Reshaping a nanobody against a bleomycin resistance family protein

Our target was a bleomycin resistance family protein from a Gammaproteobacteria bacterium: MATLPTNIEMIDAIVCVSDLSRAVRYYTNVLGFDPPMWTTDDFTSVSLAGHGIYLAQRQQGQPGSWIWVGVGDVRALHDLSAERGAIIRMPPTNCPWALKLHVEDPDGNVLRFGSDPD

The starting nanobody, numbered sequentially rather than by an antibody scheme, was: QVQLVESGGALVQPGGSLRLSCAASGFKVSNGSFRWYRQAPGKEREWVAGMNQGGSSTSYEDSVKGRFTISRDDARNTVYLQMNSLKPEDTAVYYCNVFDPETYWGQGTQVTVSS

Modelled complex:
């Protein structure tokens, strides 16, 4: 099959939140995302190592999205984020294809972190 | 100041039922996600059930699916955990938890399932 007829510059999720300021503080201070480079009243982006997600207040569906985040060391991430007050849904749990960690945000969206299995 | 007060924990026999309550103040239960954790003696605190901000999605840890139901009463500003078909392994202190603007826990309520 042919490639698409245009350059694709990014694909980023839009995560619905009920309070943008609260969400930005959680993603940056608790989960370690880089702070937004720009913000509107109800929309912004946070990033981790240049990989962004958008946070949208009340205009882009309902909370409850799941986002996969591949990382080098799930246990190190868990220990630091839990110490900072992360909402741990599933602690580091090994399966045949990944070591997994599920972390919620304040609205019930889930970040599913994964690294190589044990 | 956000405050969470759990109640309804008791001693029950296997197969019994309990309803736990978590009364909130300083926080509307409709403003964010809400969840229950439990901690058995000598174990780490584990997530049990959660509800998203809109109330449209609930989720449960595998061992409690079909037995436990999370719900919320916005008028009373209270979250519930209905626990049916209780087993000895459900014995724990149960905590409710919110994040707004930071993490808050209640004091916990003891559930003991024993014959």
């Amino acid at each position: 099959m042919a490639t698409l007829p245009t350059n694709i510059e990014m694909i980023d999720a839009i995560v619905c939140v009920s309070d943008l300021s609260r969400a930005v503080r959680y993603y940056t201070n608790v989960l370690g995302f880089d702070p937004p480079m720009w913000t509107t009243d109800d929309f912004t982006s946070v990033s981790l190592a240049g990989h962004g997600i958008y946070l949208a207040q009340r205009q882009q569906g309902q909370p409850g999205s799941w986002i996969w985040v591949g990382v080098g060391d799930v246990r190190a991430l868990h220990d630091l984020s839990a110490e900072r007050g992360a909402i741990i849904r599933m602690p580091p749990t090994n399966c045949p294809w990944a070591l997994k960690l599920h972390v919620e945000d304040p609205d019930g969206n889930v970040l599913r972190f994964g690294s190589d299995p044990d | 100041q956000v405050q969470l007060v759990e109640s309804g924990g008791a001693l029950v026999q296997p197969g019994g039922s309990l309803r736990l309550s978590c009364a909130a103040s300083g926080f509307k239960v409709s403003n964010g996600s809400f969840r229950w954790y439990r901690q058995a003696p000598g174990k780490e605190r584990e997530w049990v059930a959660g509800m998203n901000q809109g109330g449209s999605s609930t989720s449960y840890e595998d061992s409690v699916k079909g037995r436990f139901t999370i719900s919320r009463d916005d008028a009373r500003n209270t979250v519930y955990l209905q626990m049916n078909s209780l087993k000895p392994e459900d014995t724990a202190v149960y905590y409710c938890n919110v994040f707004d603007p930071e993490t808050y826990w209640g004091q916990g309520t003891q559930v003991t399932v024993s014959s």

All structures and binding outcomes here were computed, and none was tested by experiment.

We began with F27H/S33T/G54D, and predicted affinity fell. In the binder's CDR1, Thr33 kept the serine's hydrogen bonds to target Pro106 and added bonds to the backbone of Asp107 and Gly108, while binder positions 27 and 54 stayed peripheral. But binder Asn31 lost its bonds to target Ser18 and Arg22, and binder Asn52 let go of target Pro63. Those losses may have outweighed the gains, though no single replacement could be blamed.

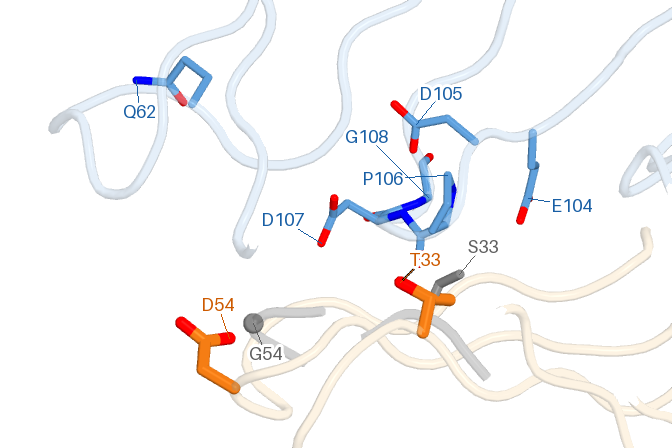
S33T and G54D near target Gln62 and Glu104 through Gly108, with old side chains gray, new ones orange and target residues blue. In every panel, a dashed line is a polar contact in that particular model; the text goes by what most predictions agree on, which may be fewer bonds.

Back on the starting design, S57Y made the modelled interaction much weaker. Ser57, in CDR2, had no lasting contact with the target, and with tyrosine there the binder could not be reliably placed. Perhaps the ring was hard to accommodate in this version of the loop.

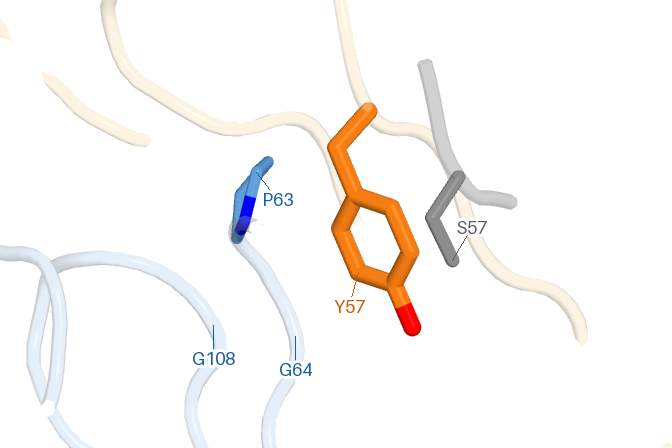
S57Y beside target Pro63, Gly64 and Gly108.

N31P, in CDR1, was predicted to be strongly deleterious. Asn31 had made backbone hydrogen bonds with target Ser18 and Arg22, and the variant had no convincing binding mode. Proline lacks an amide hydrogen and restricts the backbone, either of which could have disturbed that arrangement.

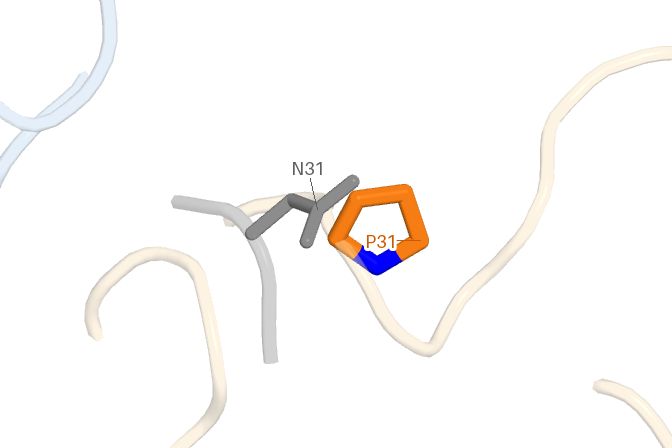
The N31P replacement in the binder.

With S56H/F99R/D100N, predicted affinity fell steeply. Binder Ser56 had only grazed target Gln62, but in CDR3, Phe99 had rested on target Tyr26, Val30, Ile87 and Pro106, and binder Asp100 had formed a salt bridge with target Arg22. No dependable complex emerged, plausibly because a charge now faced a hydrophobic patch and the salt bridge had lost its acid.

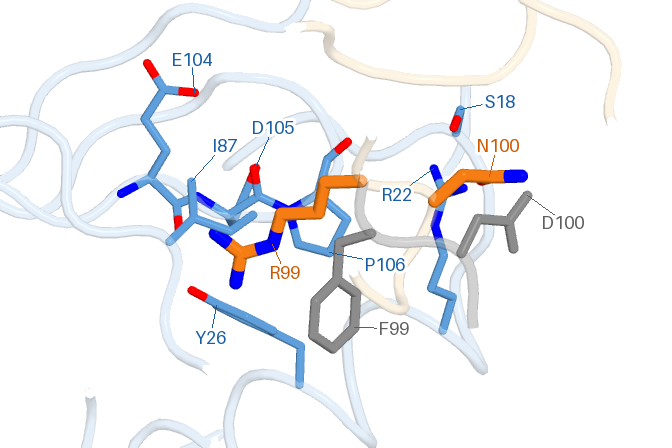
F99R and D100N, laid onto the earlier pose, near target Arg22, Tyr26, Ile87 and Pro106.

The next step was N31P/N52H/S57Y, and the modelled interaction got stronger, making this the incumbent. The binder shifted, and Pro31 gave up the asparagine's contacts. In CDR2, His52 traded a hydrogen bond to target Pro63 for packing against Asp107 and Gly108, while binder Tyr57 settled over target Pro63, Gly64 and Gly108. Glycines leave backbone exposed, a surface that suits flat rings. Binder Arg35 also gained bonds to the backbone of target Asp105 and Pro106, although binder Ser33 lost its main-chain pairing with Pro106. Notice that two replacements that had each hurt alone were now carried forward in combination.

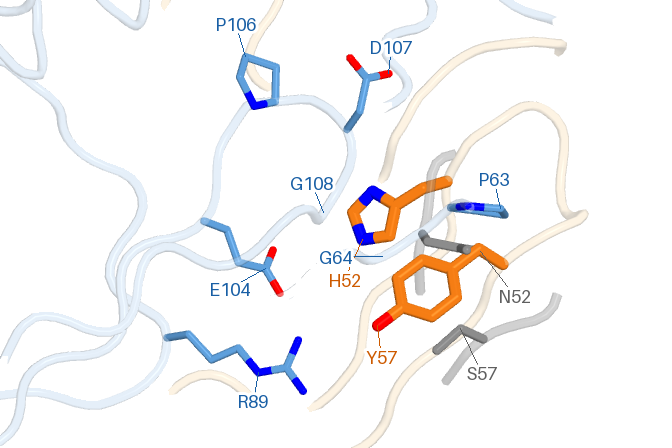
N52H and S57Y with target Pro63, Gly64, Asp107 and Gly108.

On that incumbent, S33A was expected to reduce affinity sharply. Binder Ser33 had hydrogen-bonded to the backbone of target Pro106, whereas alanine merely brushed that residue. The hydroxyl appeared to be an important tether in this pose.

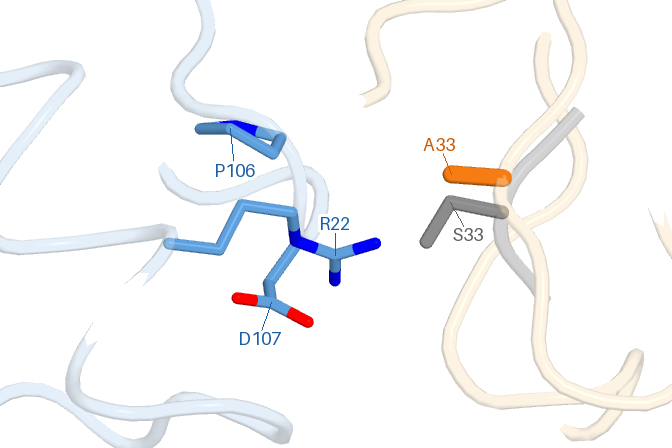
S33A near target Arg22, Pro106 and Asp107.

R35I left the modelled interaction far weaker. Arg35, in CDR1, had lain against target Ile87, formed a salt bridge with Glu104 and bonded to the backbone of Asp105 and Pro106. Isoleucine could offer none of that polar chemistry, which probably explained why no reliable pose was found.

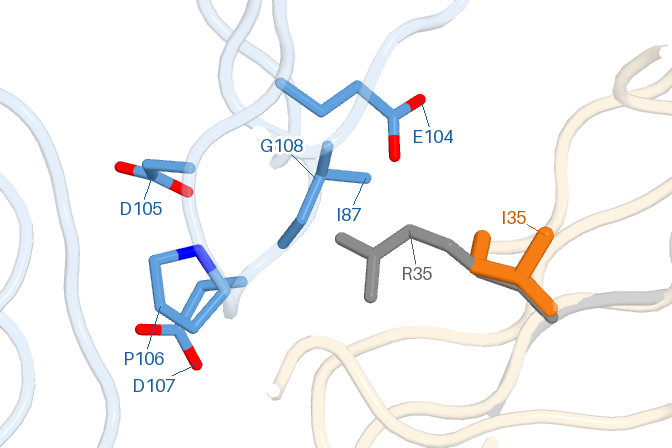
R35I, laid onto the earlier pose, with target Ile87, Glu104, Asp105 and Pro106.

Then came R35K/F99L/T103L, with a large fall in predicted affinity. Together these removed the binder's guanidinium at target Glu104, its aromatic ring on target Tyr26, Ile87 and Pro106, and a CDR3 hydroxyl bonded to the backbone of target Gly85. The resulting placement was uncertain, and this step could not separate the causes.

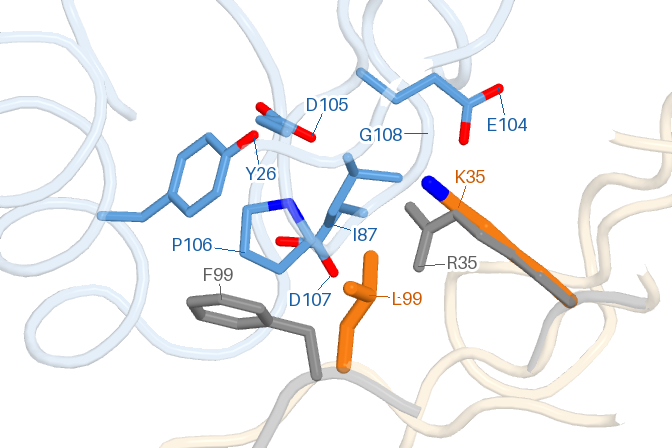
R35K and F99L, laid onto the earlier pose, near target Tyr26, Ile87, Glu104 and Pro106.

The reversion H52N was predicted to be highly deleterious. Without the histidine ring against target Asp107 and Gly108, the binder had no well-defined position. Asparagine had served in the starting design, so the need for His52 seemed tied to the presence of Pro31 and Tyr57 in the binder.

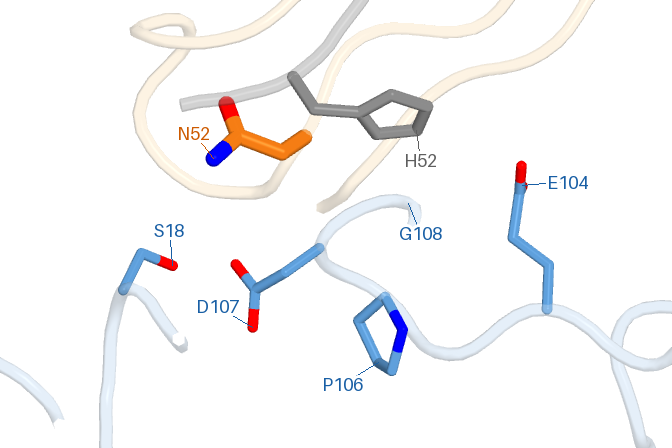
H52N beside target Pro106, Asp107 and Gly108.

Under H52N/Y57S/F99Y, the modelled interaction got much weaker. The CDR2 rings that had covered target Pro63, Gly64, Asp107 and Gly108 were gone, and no trustworthy complex remained. Since H52N alone had been so costly, we learned little about the binder's new Tyr99.

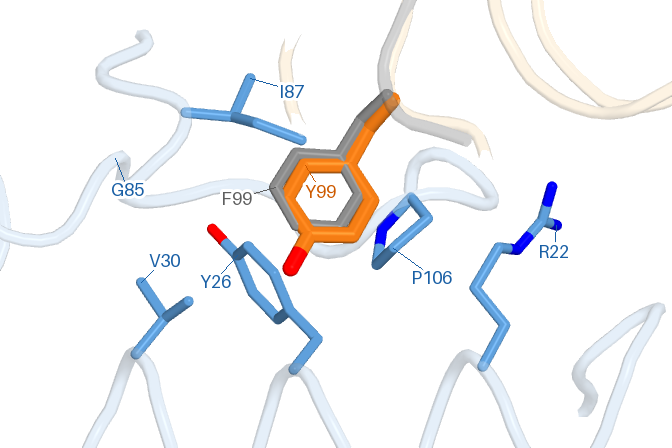
F99Y among target Tyr26, Val30, Ile87 and Pro106.

Predicted affinity for R35A fell a long way. Alanine made no consistent target contact, and the binder adopted a different pose. That suggested the arginine's reach to target Glu104 and the adjoining backbone had helped set the whole orientation.

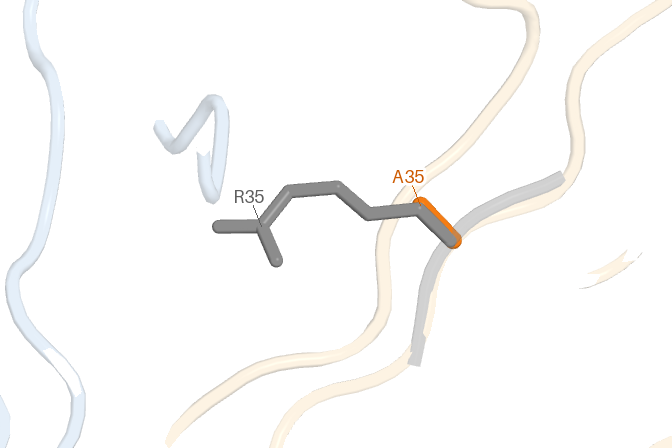
R35A, with the old binder laid onto the new pose.

What about R35K by itself? It was expected to reduce affinity greatly, and it gave no credible pose. Lysine kept the positive charge for target Glu104, so charge alone was insufficient. The likely difference was arginine's flat guanidinium, which can engage a carboxylate and neighbouring backbone carbonyls at once.

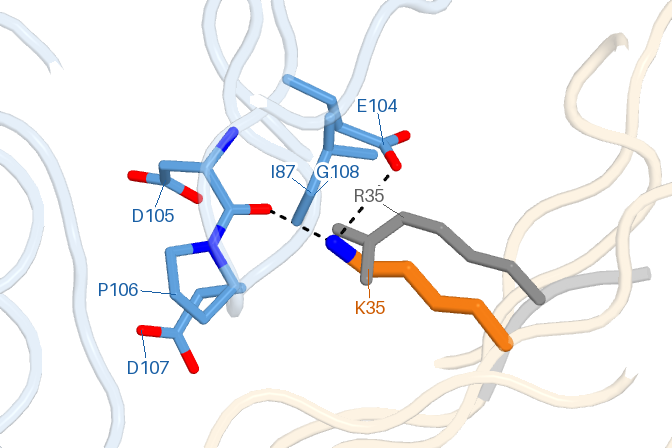
R35K near target Ile87, Glu104, Asp105 and Pro106.

S33H weakened the modelled interaction severely. The histidine leaned on target Asp107 in place of the serine's hydrogen bond to Pro106, and binder Tyr57 came away from target Gly108. A bulky side chain apparently fitted poorly this close to the target loop.

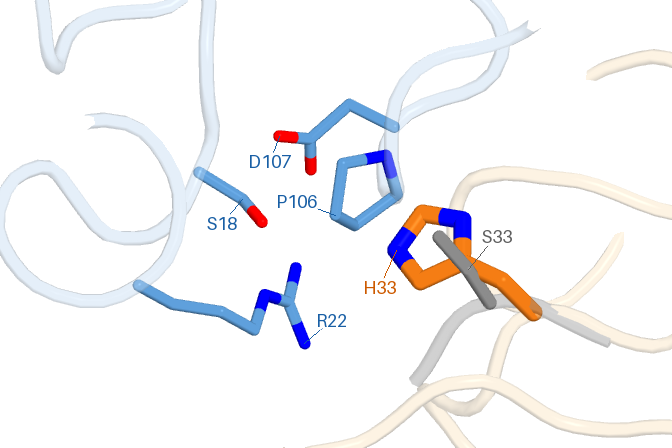
S33H with target Ser18, Arg22, Pro106 and Asp107.

With F99Y alone, predicted affinity rose, and the variant became the incumbent. The binder's tyrosine sat against target Tyr26, Ile87 and Pro106, just as phenylalanine had. Aromatic packing was preserved, but no new hydrogen bond appeared, so the contacts did not explain the gain.

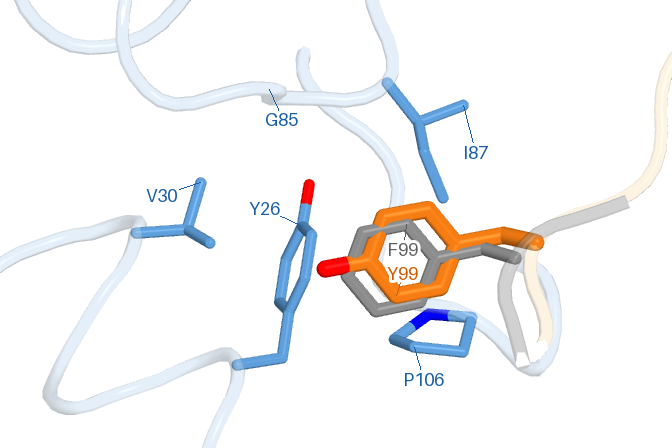
F99Y beside target Tyr26, Val30, Gly85, Ile87 and Pro106.

S33A/R35G/Y57S was predicted to be very deleterious. It stripped away the binder's hydroxyl at target Pro106, its arginine network around target Glu104 and its ring over target Pro63 and Gly64. The complex could no longer be modelled with confidence, and the earlier steps suggested that losing the arginine might have been enough.

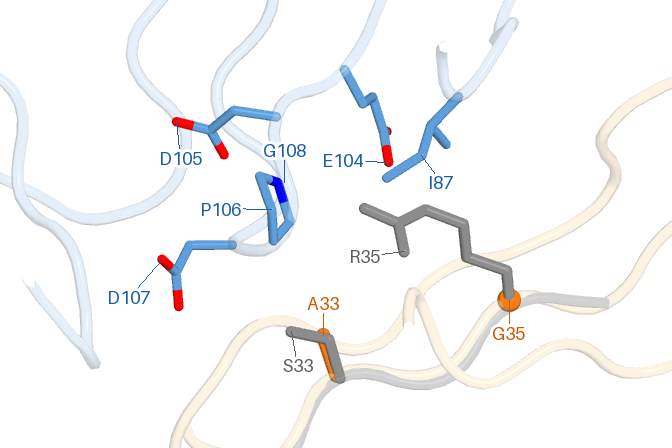
R35G and S33A, laid onto the earlier pose, near target Ile87 and Glu104 through Gly108.

P101D, in CDR3, was expected to enhance affinity and was carried forward. Proline had made no sustained contact, whereas aspartate formed a salt bridge with target Arg25. With binder Asp100 beside it, adjacent acids now faced the target helix bearing Arg22 and Arg25, a charge match that probably accounted for the gain.

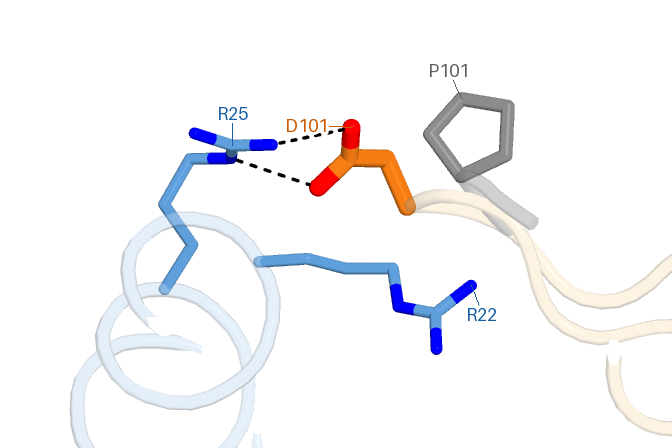
P101D with target Arg22 and Arg25.

S33A came up on this new incumbent, and predicted affinity fell heavily. As before, a hydrogen bond to the backbone of target Pro106 gave way to a glancing contact. The changes in CDR3 had evidently not made the serine dispensable.

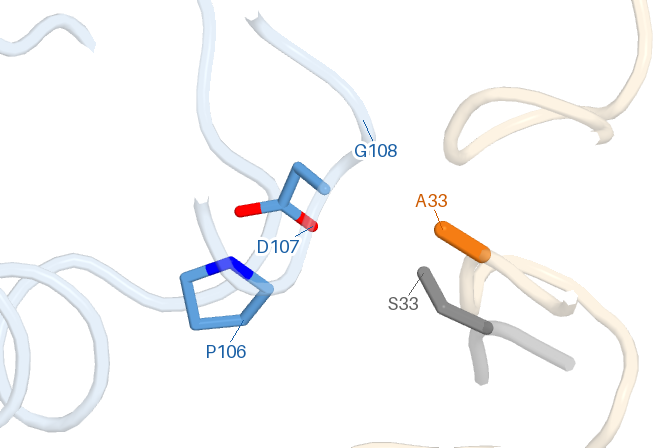
S33A beside target Pro106, Asp107 and Gly108.

With S33A/G54D/T103S, the modelled interaction got stronger, and all three replacements were kept. This time binder Ala33 paired its own backbone with that of target Pro106 and nestled against Asp107, which required no hydroxyl. Binder His52 left target Gly108, gaining packing on Pro63 and a hydrogen bond to Asp107. Binder Ser30 gained a backbone bond with target Arg22, while binder Gln53 lost its contact with target Pro63. Yet the binder's Asp54 only skimmed the target, and its Ser103 made no stable contact. Either or both may have let the loops reseat, but the credit belonged to the combination.

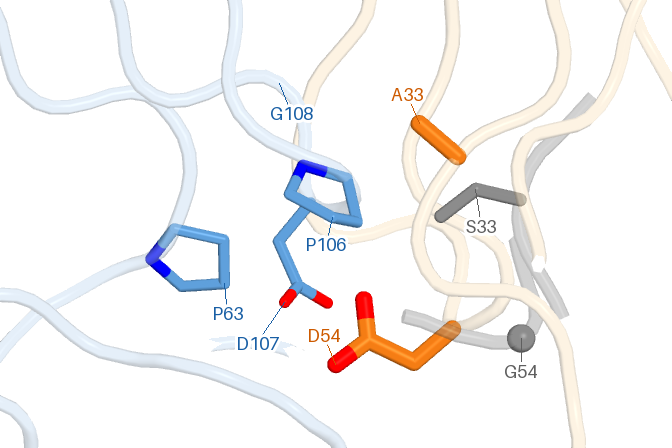
S33A and G54D near target Pro63, Pro106, Asp107 and Gly108.

That left N31P/S33A/N52H/G54D/S57Y/F99Y/P101D/T103S as the best design overall, with a confidently modelled interface and a predicted interaction far stronger than at the start.

Its sequence was: QVQLVESGGALVQPGGSLRLSCAASGFKVSPGAFRWYRQAPGKEREWVAGMHQDGSYTSYEDSVKGRFTISRDDARNTVYLQMNSLKPEDTAVYYCNVYDDESYWGQGTQVTVSS

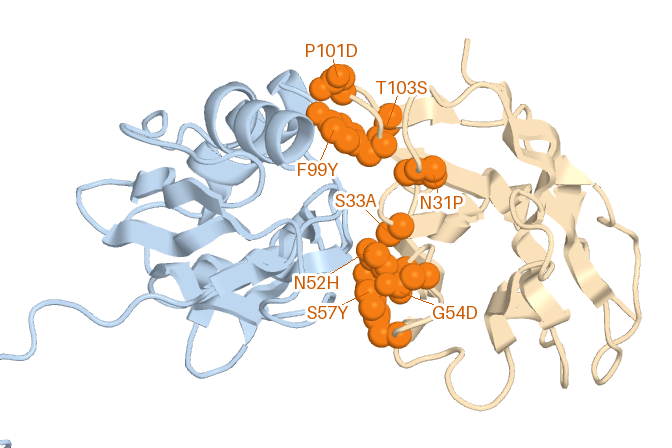
The whole final complex, with the target pale blue, the binder pale orange and side chains that differ from the start as orange spheres.

So what did this target want? Most clearly, the predictions favored arginine at binder position 35, engaging target Ile87, Glu104 and the backbone of Asp105 and Pro106. They favored an aromatic ring at binder position 99, preferably tyrosine, over target Tyr26, Ile87 and Pro106, and acids at binder positions 100 and 101 opposite target Arg22 and Arg25. In CDR2, they favored His52 and Tyr57 together, in a binder also carrying Pro31, against the target loops around Pro63 and Asp107. Binder position 33 did best when small and bonded to target Pro106, through serine's hydroxyl or, in a suitable background, alanine's backbone. Binder Tyr37, Trp47 and Ser59 also held the target's Ile88 and Arg89 loop, but were never varied.

The predictions argued against replacing the binder's Arg35, even with lysine, against bulk at 33, and against introducing Pro31 or Tyr57 without His52. They also argued against taking the hydroxyl from position 33 as a lone change, since alanine was favored there only alongside Asp54 and Ser103.